The target is the glycerol uptake operon antiterminator regulatory protein from Bacillales.

Target sequence: MGKKIIPAIRNMKDFDDVLKTDHELIIFLETRLSQLESTVKYAKQHKKKVLIHADLVQGLKVDEYGLEYLIHNVKVDGIISTKANVIASAKKHNIIGIQRLFALDSHALNHNLNICKKIKPDYIEILPGVIPDIIKKIYDETGIPIIAGGLIRTEKDVDNAINSSAYAVTTSNKDLW

Starting minibinder: HYSEASKDEARQYARNFFGVKGAELLIPLMNDDEMDRLTEIYLEAKARGELGDPEKFFDRFFQ

Computed backbone of the complex, before any changes:
């Protein structure tokens, strides 16, 4: 398998479409707390593993109780967050932890990479995903698998990220699923 | 679909978060639809008084 695409679902109208695909791993981007449990249950019934962008769940405060709710009640398979303490907790609960980093925040980037080396997320998601040199730099520095996300529009964008050592690409563009 | 004044406000918001260098890399990477999306999210956040959390703003933008 040459390229790995992780569908990122922005609009729930696209949810049924992704369930028809062979993609095993999906991301819910901006979600509502009241619908989350049933939505994740339905996705898992269709053989999907579900990653949640915890910081964007409307109605959820991402503290220890909110995280326990996502893990134990919603039963997410993984969590995406810009907050290192959230990712560290995900790893303690043996679910996938994905540390989100903004590659263009250059004066904070080195500090954030040092934190990543300590908490050792399962993946680093780099935003935007269309700067191949930065993808390679971060992979070479950390050894942590990279997911390239944001502003991915074309198959060329996907190819550029993968060729720069990204493990996978996330995109909400259905044309790339 | 948005005025240049609104787009300029959104661009300045990006400069405030990423710094001038980071924003200079970001802005040319965006197409017209993405610039409109940035502006739309910016105007919504401004109307709701939510511009104080730029990290969450850009989390939403890049999704």
């Amino acid at each position: 398998m040459g390229k790995k695409i992780i569908p990122a679902i922005r609009n729930m109208k696209d949810f049924d479409d992704v369930l028809k695909t062979d993609h095993e791993l999906i991301i819910f981007l901006e979600t509502r707390l009241s619908q989350l449990e049933s939505t994740v249950k339905y996705a898992k019934q269709h053989k999907k593993k579900v990653l949640i962008h915890a910081d964007l769940v409307q109605g959820l405060k991402v503290d220890e109780y909110g995280l326990e709710y996502l893990i134990h009640n919603v039963k997410v398979d993984g969590i995406i967050s810009t907050k290192a303490n959230v990712i560290a907790s995900a790893k303690k609960h043996n679910i996938i932890g994905i540390q989100r980093l903004f590659a263009l925040d250059s004066h904070a980037l080195n500090h954030n990479l040092n934190i990543c080396k300590k908490i050792k997320p399962d993946y680093i998601e780099i935003l935007p995903g269309v700067i191949p040199d930065i993808i390679k730099k971060i992979y070479d520095e950390t050894g942590i698998p990279i997911i390239a996300g944001g502003l991915i529009r074309t198959e060329k964008d996907v190819d550029n990220a993968i060729n720069s050592s990204a493990y996978a690409v996330t995109t909400s563009n259905k044309d790339l699923w | 679909h948005y005025s240049e004044a609104s787009k300029d406000e959104a661009r300045q918001y990006a400069r405030n978060f990423f710094g001038v260098k980071g924003a200079e890399l970001l802005i040319p990477l965006m197409n017209d639809d993405e610039m409109d999306r940035l502006t739309e999210i910016y105007l919504e956040a401004k109307a709701r008084g939510e511009l104080g959390d730029p990290e969450k703003f850009f989390d939403r933008f890049f999704q």

Every structure and outcome here is a computed prediction, with no binding measurements behind it.

The first round puts methionine in place of Phe58, which sits in the binder's fourth helix and rests against the target's Phe102. Following this substitution, the binder is predicted to bind more weakly than the starting design. No reliable bound structure emerges, so we can only infer that a flexible chain is a poor stand-in for one aromatic ring meeting another.

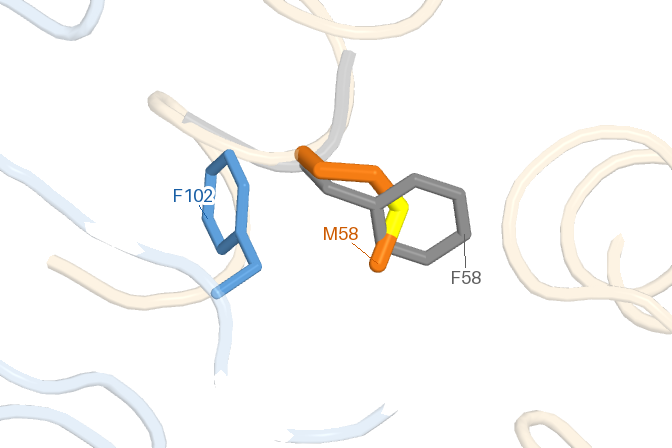
Methionine in place of binder Phe58 near target Phe102, with the old side chain gray, the new one orange and the target blue. In every panel, a dashed line is a polar contact in that particular model; the text goes by what most predictions agree on, which may be fewer bonds.

Next comes glutamate in place of Gly22, a residue in the binder's second helix that just grazes the target's Leu104. This variant is modelled to bind more weakly than the starting design. Its position on the target is uncertain, but glycine has no side chain, and there may be little room to add one.

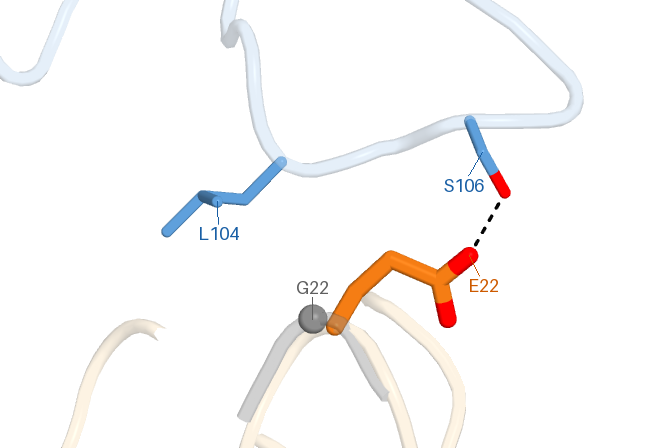
Glutamate in place of binder Gly22, with target Leu104 and Ser106.

Round three tries glutamine in place of Phe18, whose ring reaches from the binder's first helix to the target's Phe102, Leu104 and Asp105. The variant's predicted affinity sinks below that of the start. Glutamine only brushes the latter two, and although contacts form elsewhere, binder Phe17, Leu25 and Leu29 each lose a hydrophobic partner. The ring probably anchors a nonpolar cluster that a polar amide cannot hold together.

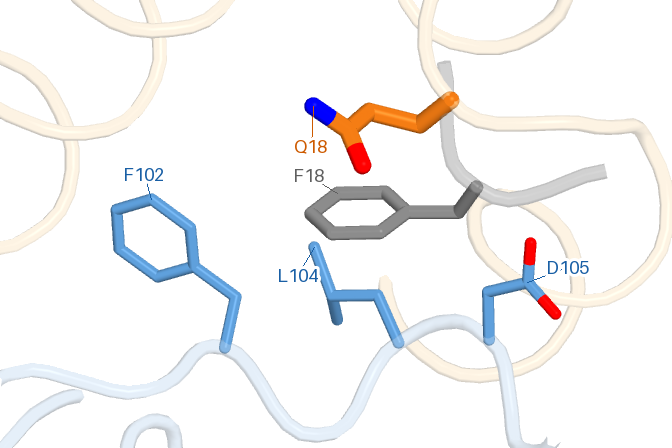
Glutamine in place of binder Phe18, with target Phe102, Leu104 and Asp105.

Consider tyrosine in place of Met30, a binder loop residue in light contact with the target's Leu151 and Arg153. Relative to the start, computed affinity is sharply lowered. There is no dependable model of this complex, though a broad, rigid ring may not fit where methionine can bend.

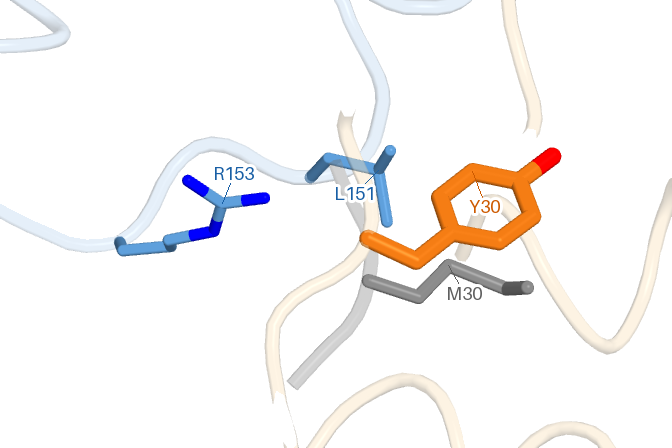
Tyrosine in place of binder Met30, with target Leu151 and Arg153.

In the binder's third helix, isoleucine goes in place of Glu34, which lies against the target's Leu151 and Arg153 and forms a salt bridge with the arginine. As far as predicted binding goes, the substitution is detrimental. Isoleucine still touches Arg153 but cannot pair with its positive charge, which likely explains the loss. The backbone hydrogen bond linking binder Leu29 to that arginine also disappears.

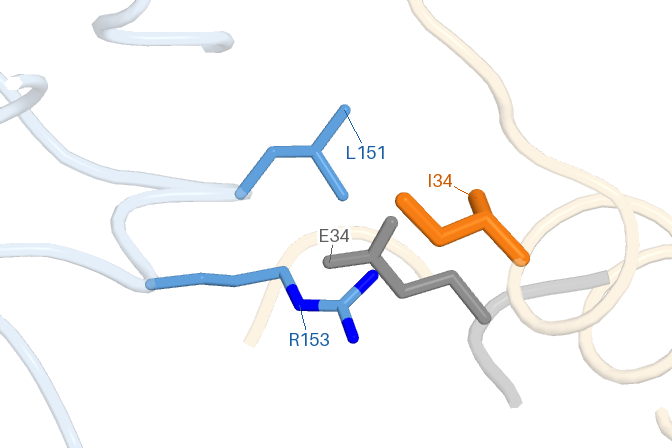
Isoleucine in place of binder Glu34, with target Leu151 and Arg153.

Round six puts tryptophan in place of Gly22, the binder's second-helix glycine at the edge of target Leu104. Following this change, the binder is expected to bind far more weakly than the start, and it cannot be placed reliably on the target. Both replacements for this glycine hurt, and the bulkier one hurts more, which suggests a shortage of space.

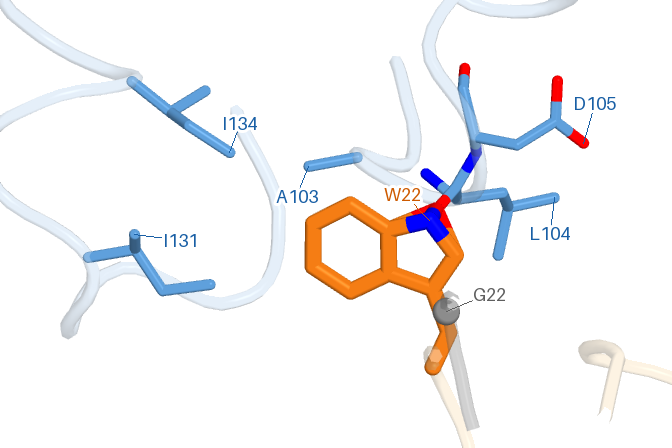
Tryptophan in place of binder Gly22, with target Ala103, Leu104, Asp105, Ile131 and Ile134.

The next round evaluates leucine in place of Phe57, a residue in the binder's fourth helix with no lasting target contact. This binder is predicted to bind more strongly than the start and becomes the best design so far. Leucine also stays off the target. Elsewhere, binder Arg60 gains contact with target Leu56, while binder Gln63 loses a hydrogen bond to target Glu30. The helix may settle differently, but the contacts offer no clear explanation.

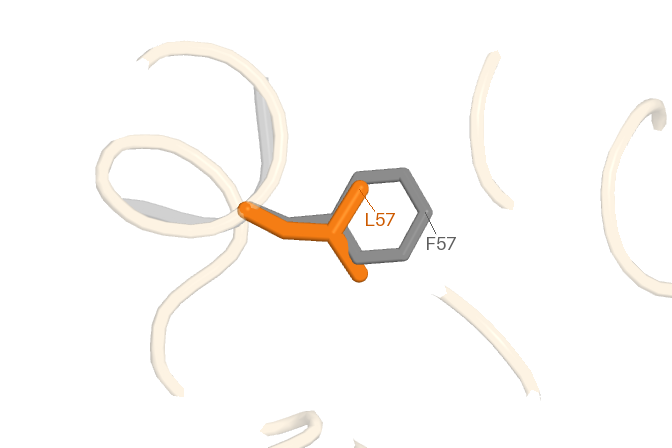
Leucine in place of binder Phe57, with no target residue near enough to draw.

With Leu57 carried forward, round eight tries histidine in place of Glu55, a fourth-helix binder residue that touches and hydrogen bonds to the target's Thr82. The variant's modelled affinity falls below that of the best design so far. Histidine leans on target Phe102 instead, and binder Arg60 parts from target Leu56. The new ring contact apparently does not repay the lost polar interaction.

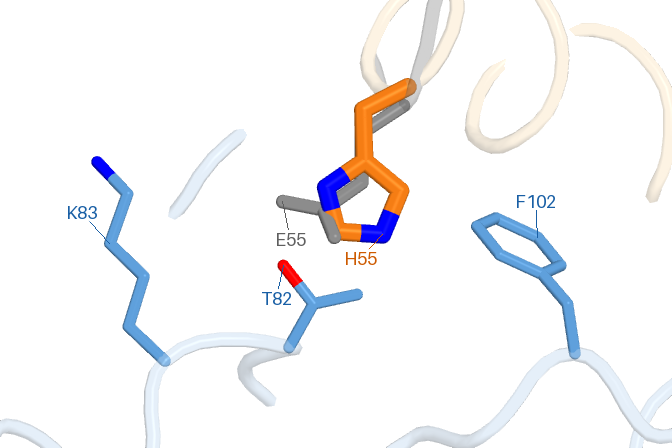
Histidine in place of binder Glu55, with target Thr82, Lys83 and Phe102.

Now consider serine in place of Gln63, the binder's C-terminal residue. In the best design so far, this glutamine touches target Leu29, hydrogen bonds to target Glu125 and has backbone hydrogen bonds with target Arg10 and Ser172. Predicted affinity is raised, so the substitution joins Leu57. Serine keeps the contacts with target Arg10 and Leu29, gives up the other two and gains a hydrogen bond to target Arg100. A short hydroxyl side chain may fit better beside these arginines.

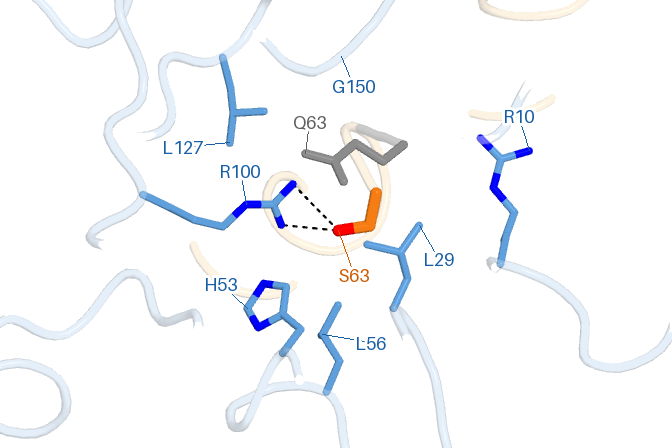
Serine in place of binder Gln63, with target residues including Arg10, Leu29 and Arg100.

Round ten puts glutamate in place of Asp33, in the binder's third helix and without a consistent partner on the target. For computed binding, the substitution is about neutral, and aspartate stays. Glutamate finds no partner either, so lengthening the side chain while keeping its charge probably changes little that the target can sense.

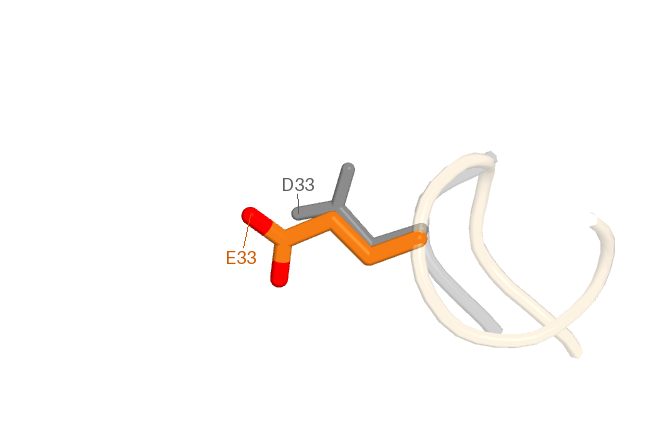
Glutamate in place of binder Asp33, with no target residue close enough to show.

Next is tyrosine in place of Asn31, a binder loop residue that skims the target's Arg153. Following this substitution, predicted binding is much weaker than for the best design so far. Tyrosine makes fuller contact with the arginine, but binder Phe18 loses target Asp105, and binder Glu55 loses target Phe102. Accommodating the ring may shift the binder at the expense of other parts of the interface.

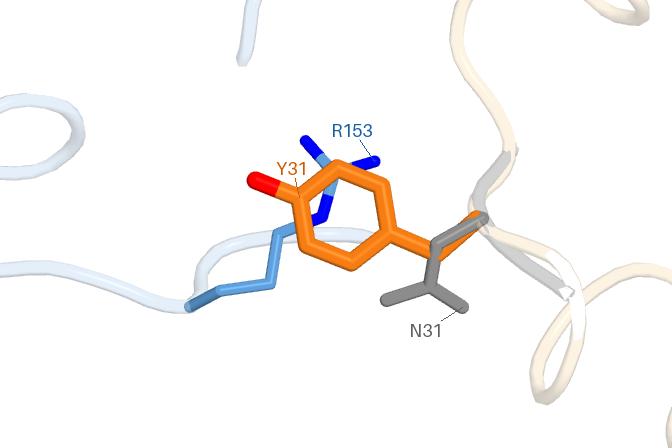
Tyrosine in place of binder Asn31, with target Arg153.

Round twelve evaluates valine in place of Glu34, the binder's third-helix residue that meets target Leu151 and pairs with target Arg153. This binder is expected to bind more weakly than the best design so far. Valine retains the leucine contact, but the salt bridge goes, along with binder Leu29's backbone hydrogen bond to the arginine. Binder Phe61 also leaves target Leu151. As with isoleucine, nonpolar contact seems unable to replace the negative charge.

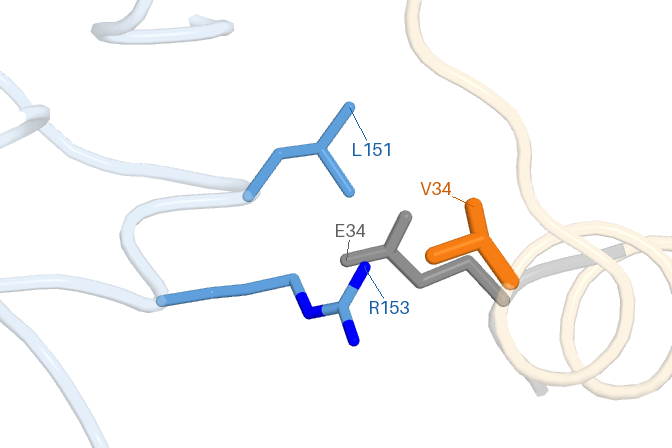
Valine in place of binder Glu34, with target Leu151 and Arg153.

Back in the binder's fourth helix, phenylalanine goes in place of Glu55. By now this glutamate touches target Phe102 and forms a salt bridge with target Lys83, besides its hydrogen bond to target Thr82. The variant's predicted affinity drops below that of the best design so far. Of those partners, phenylalanine keeps only Phe102. This echoes histidine and suggests that the polar interactions are what make the position useful.

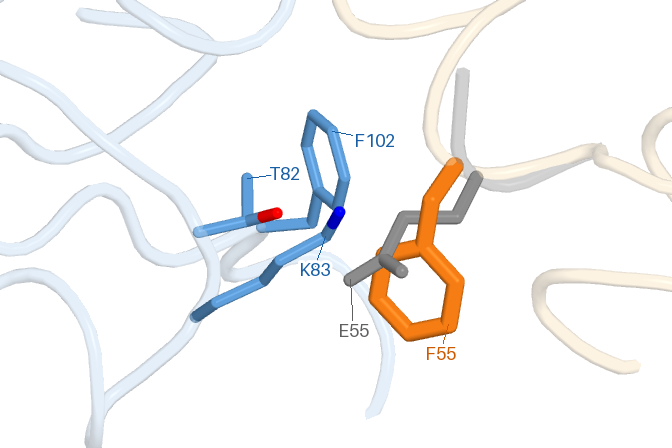
Phenylalanine in place of binder Glu55, with target Thr82, Lys83 and Phe102.

Consider arginine in place of Glu34, the binder's third-helix partner for target Leu151 and Arg153. Relative to the best design so far, modelled affinity is greatly lowered. The new arginine touches Leu151 and hydrogen bonds to its backbone, but it also sets a positive charge beside Arg153, which again loses its bond to binder Leu29. Turning attraction into repulsion plausibly explains why this costs more than isoleucine or valine.

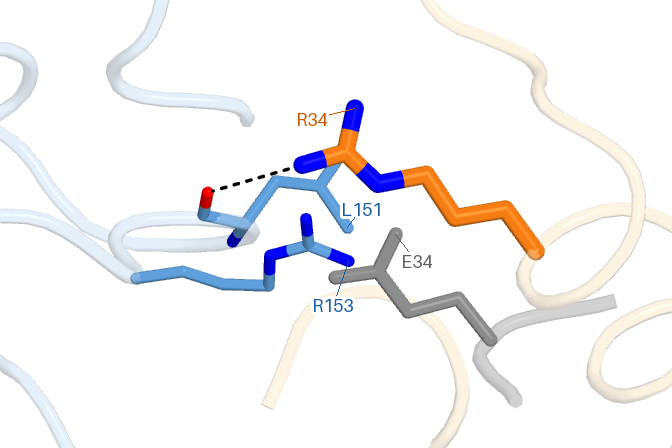
Arginine in place of binder Glu34, with target Leu151 and Arg153.

Round fifteen tries leucine in place of Phe17, which extends from the binder's first helix onto the target's Phe102. As far as predicted binding goes, this is highly detrimental. Leucine misses Phe102 and makes only glancing contact with target Asp105, which binder Phe18 no longer touches. Although binder Leu25 picks up target Ile131, the ring's reach and flat shape seem to matter more.

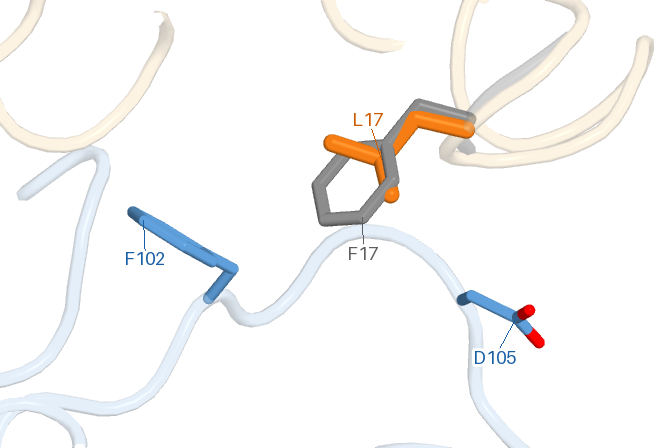
Leucine in place of binder Phe17, with target Phe102 and Asp105.

In the binder's second helix, serine goes in place of Pro28, which has no persistent contact with the target. Following this substitution, the binder is predicted to bind more strongly than the best design so far, and serine is kept. It has no regular target partner either, so contacts do not explain the gain. One possibility is that the helix benefits from regaining the backbone NH group that proline lacks.

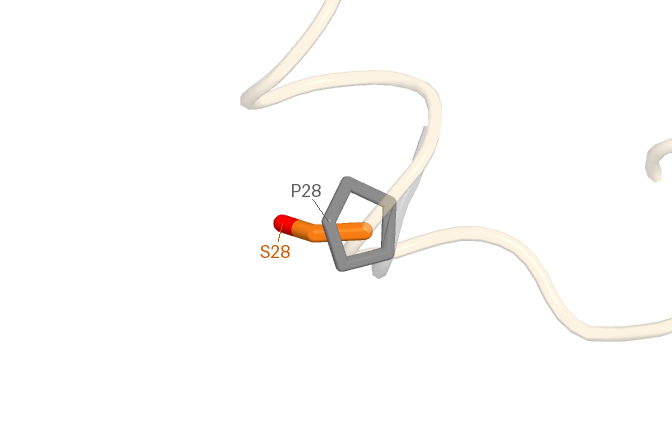
Serine in place of binder Pro28, with no target residue within drawing range.

The best design overall combines Ser28, Leu57 and Ser63. It is predicted to bind far more strongly than the start, and its interface is modelled with confidence.

Final minibinder: HYSEASKDEARQYARNFFGVKGAELLISLMNDDEMDRLTEIYLEAKARGELGDPEKLFDRFFS

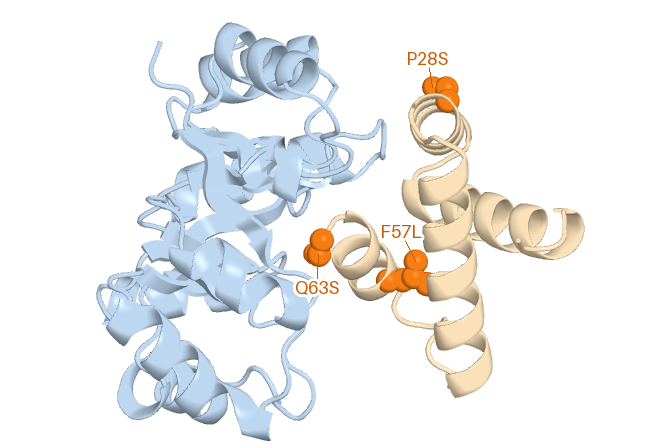
The final complex, with the target pale blue, the binder pale orange and the side chains that differ from the start as orange spheres.

The predictions favor a binder that covers the target's hydrophobic surface around Phe102 with aromatic rings. Binder Phe17, Phe18 and Phe58 each outperform the replacement tried, even when it is nonpolar too. Binder Leu25, Leu26, Leu29, Phe61 and Phe62 extend the coverage across target residues including Leu104, Ile131 and Leu151, though their importance rests on modelled contacts alone.

Around that surface, the predictions favor matched polar groups: glutamate at binder position 34 for target Arg153, glutamate at 55 for target Thr82 and Lys83, and a small serine at 63 beside target Arg10 and Arg100. Binder Asp59 and Arg60, neither of them varied, add salt bridges to target Arg100 and Glu30, respectively. Away from the interface, the binder does better with serine at 28 and leucine at 57, perhaps through effects on its own helices.

For predicted affinity, the binder changes to avoid are adding bulk at Gly22, putting a large ring such as tyrosine at loop positions 30 or 31, and trading Glu34 for a nonpolar side chain or Glu55 for a ring. A positive charge at position 34, facing the target's Arg153, is especially costly.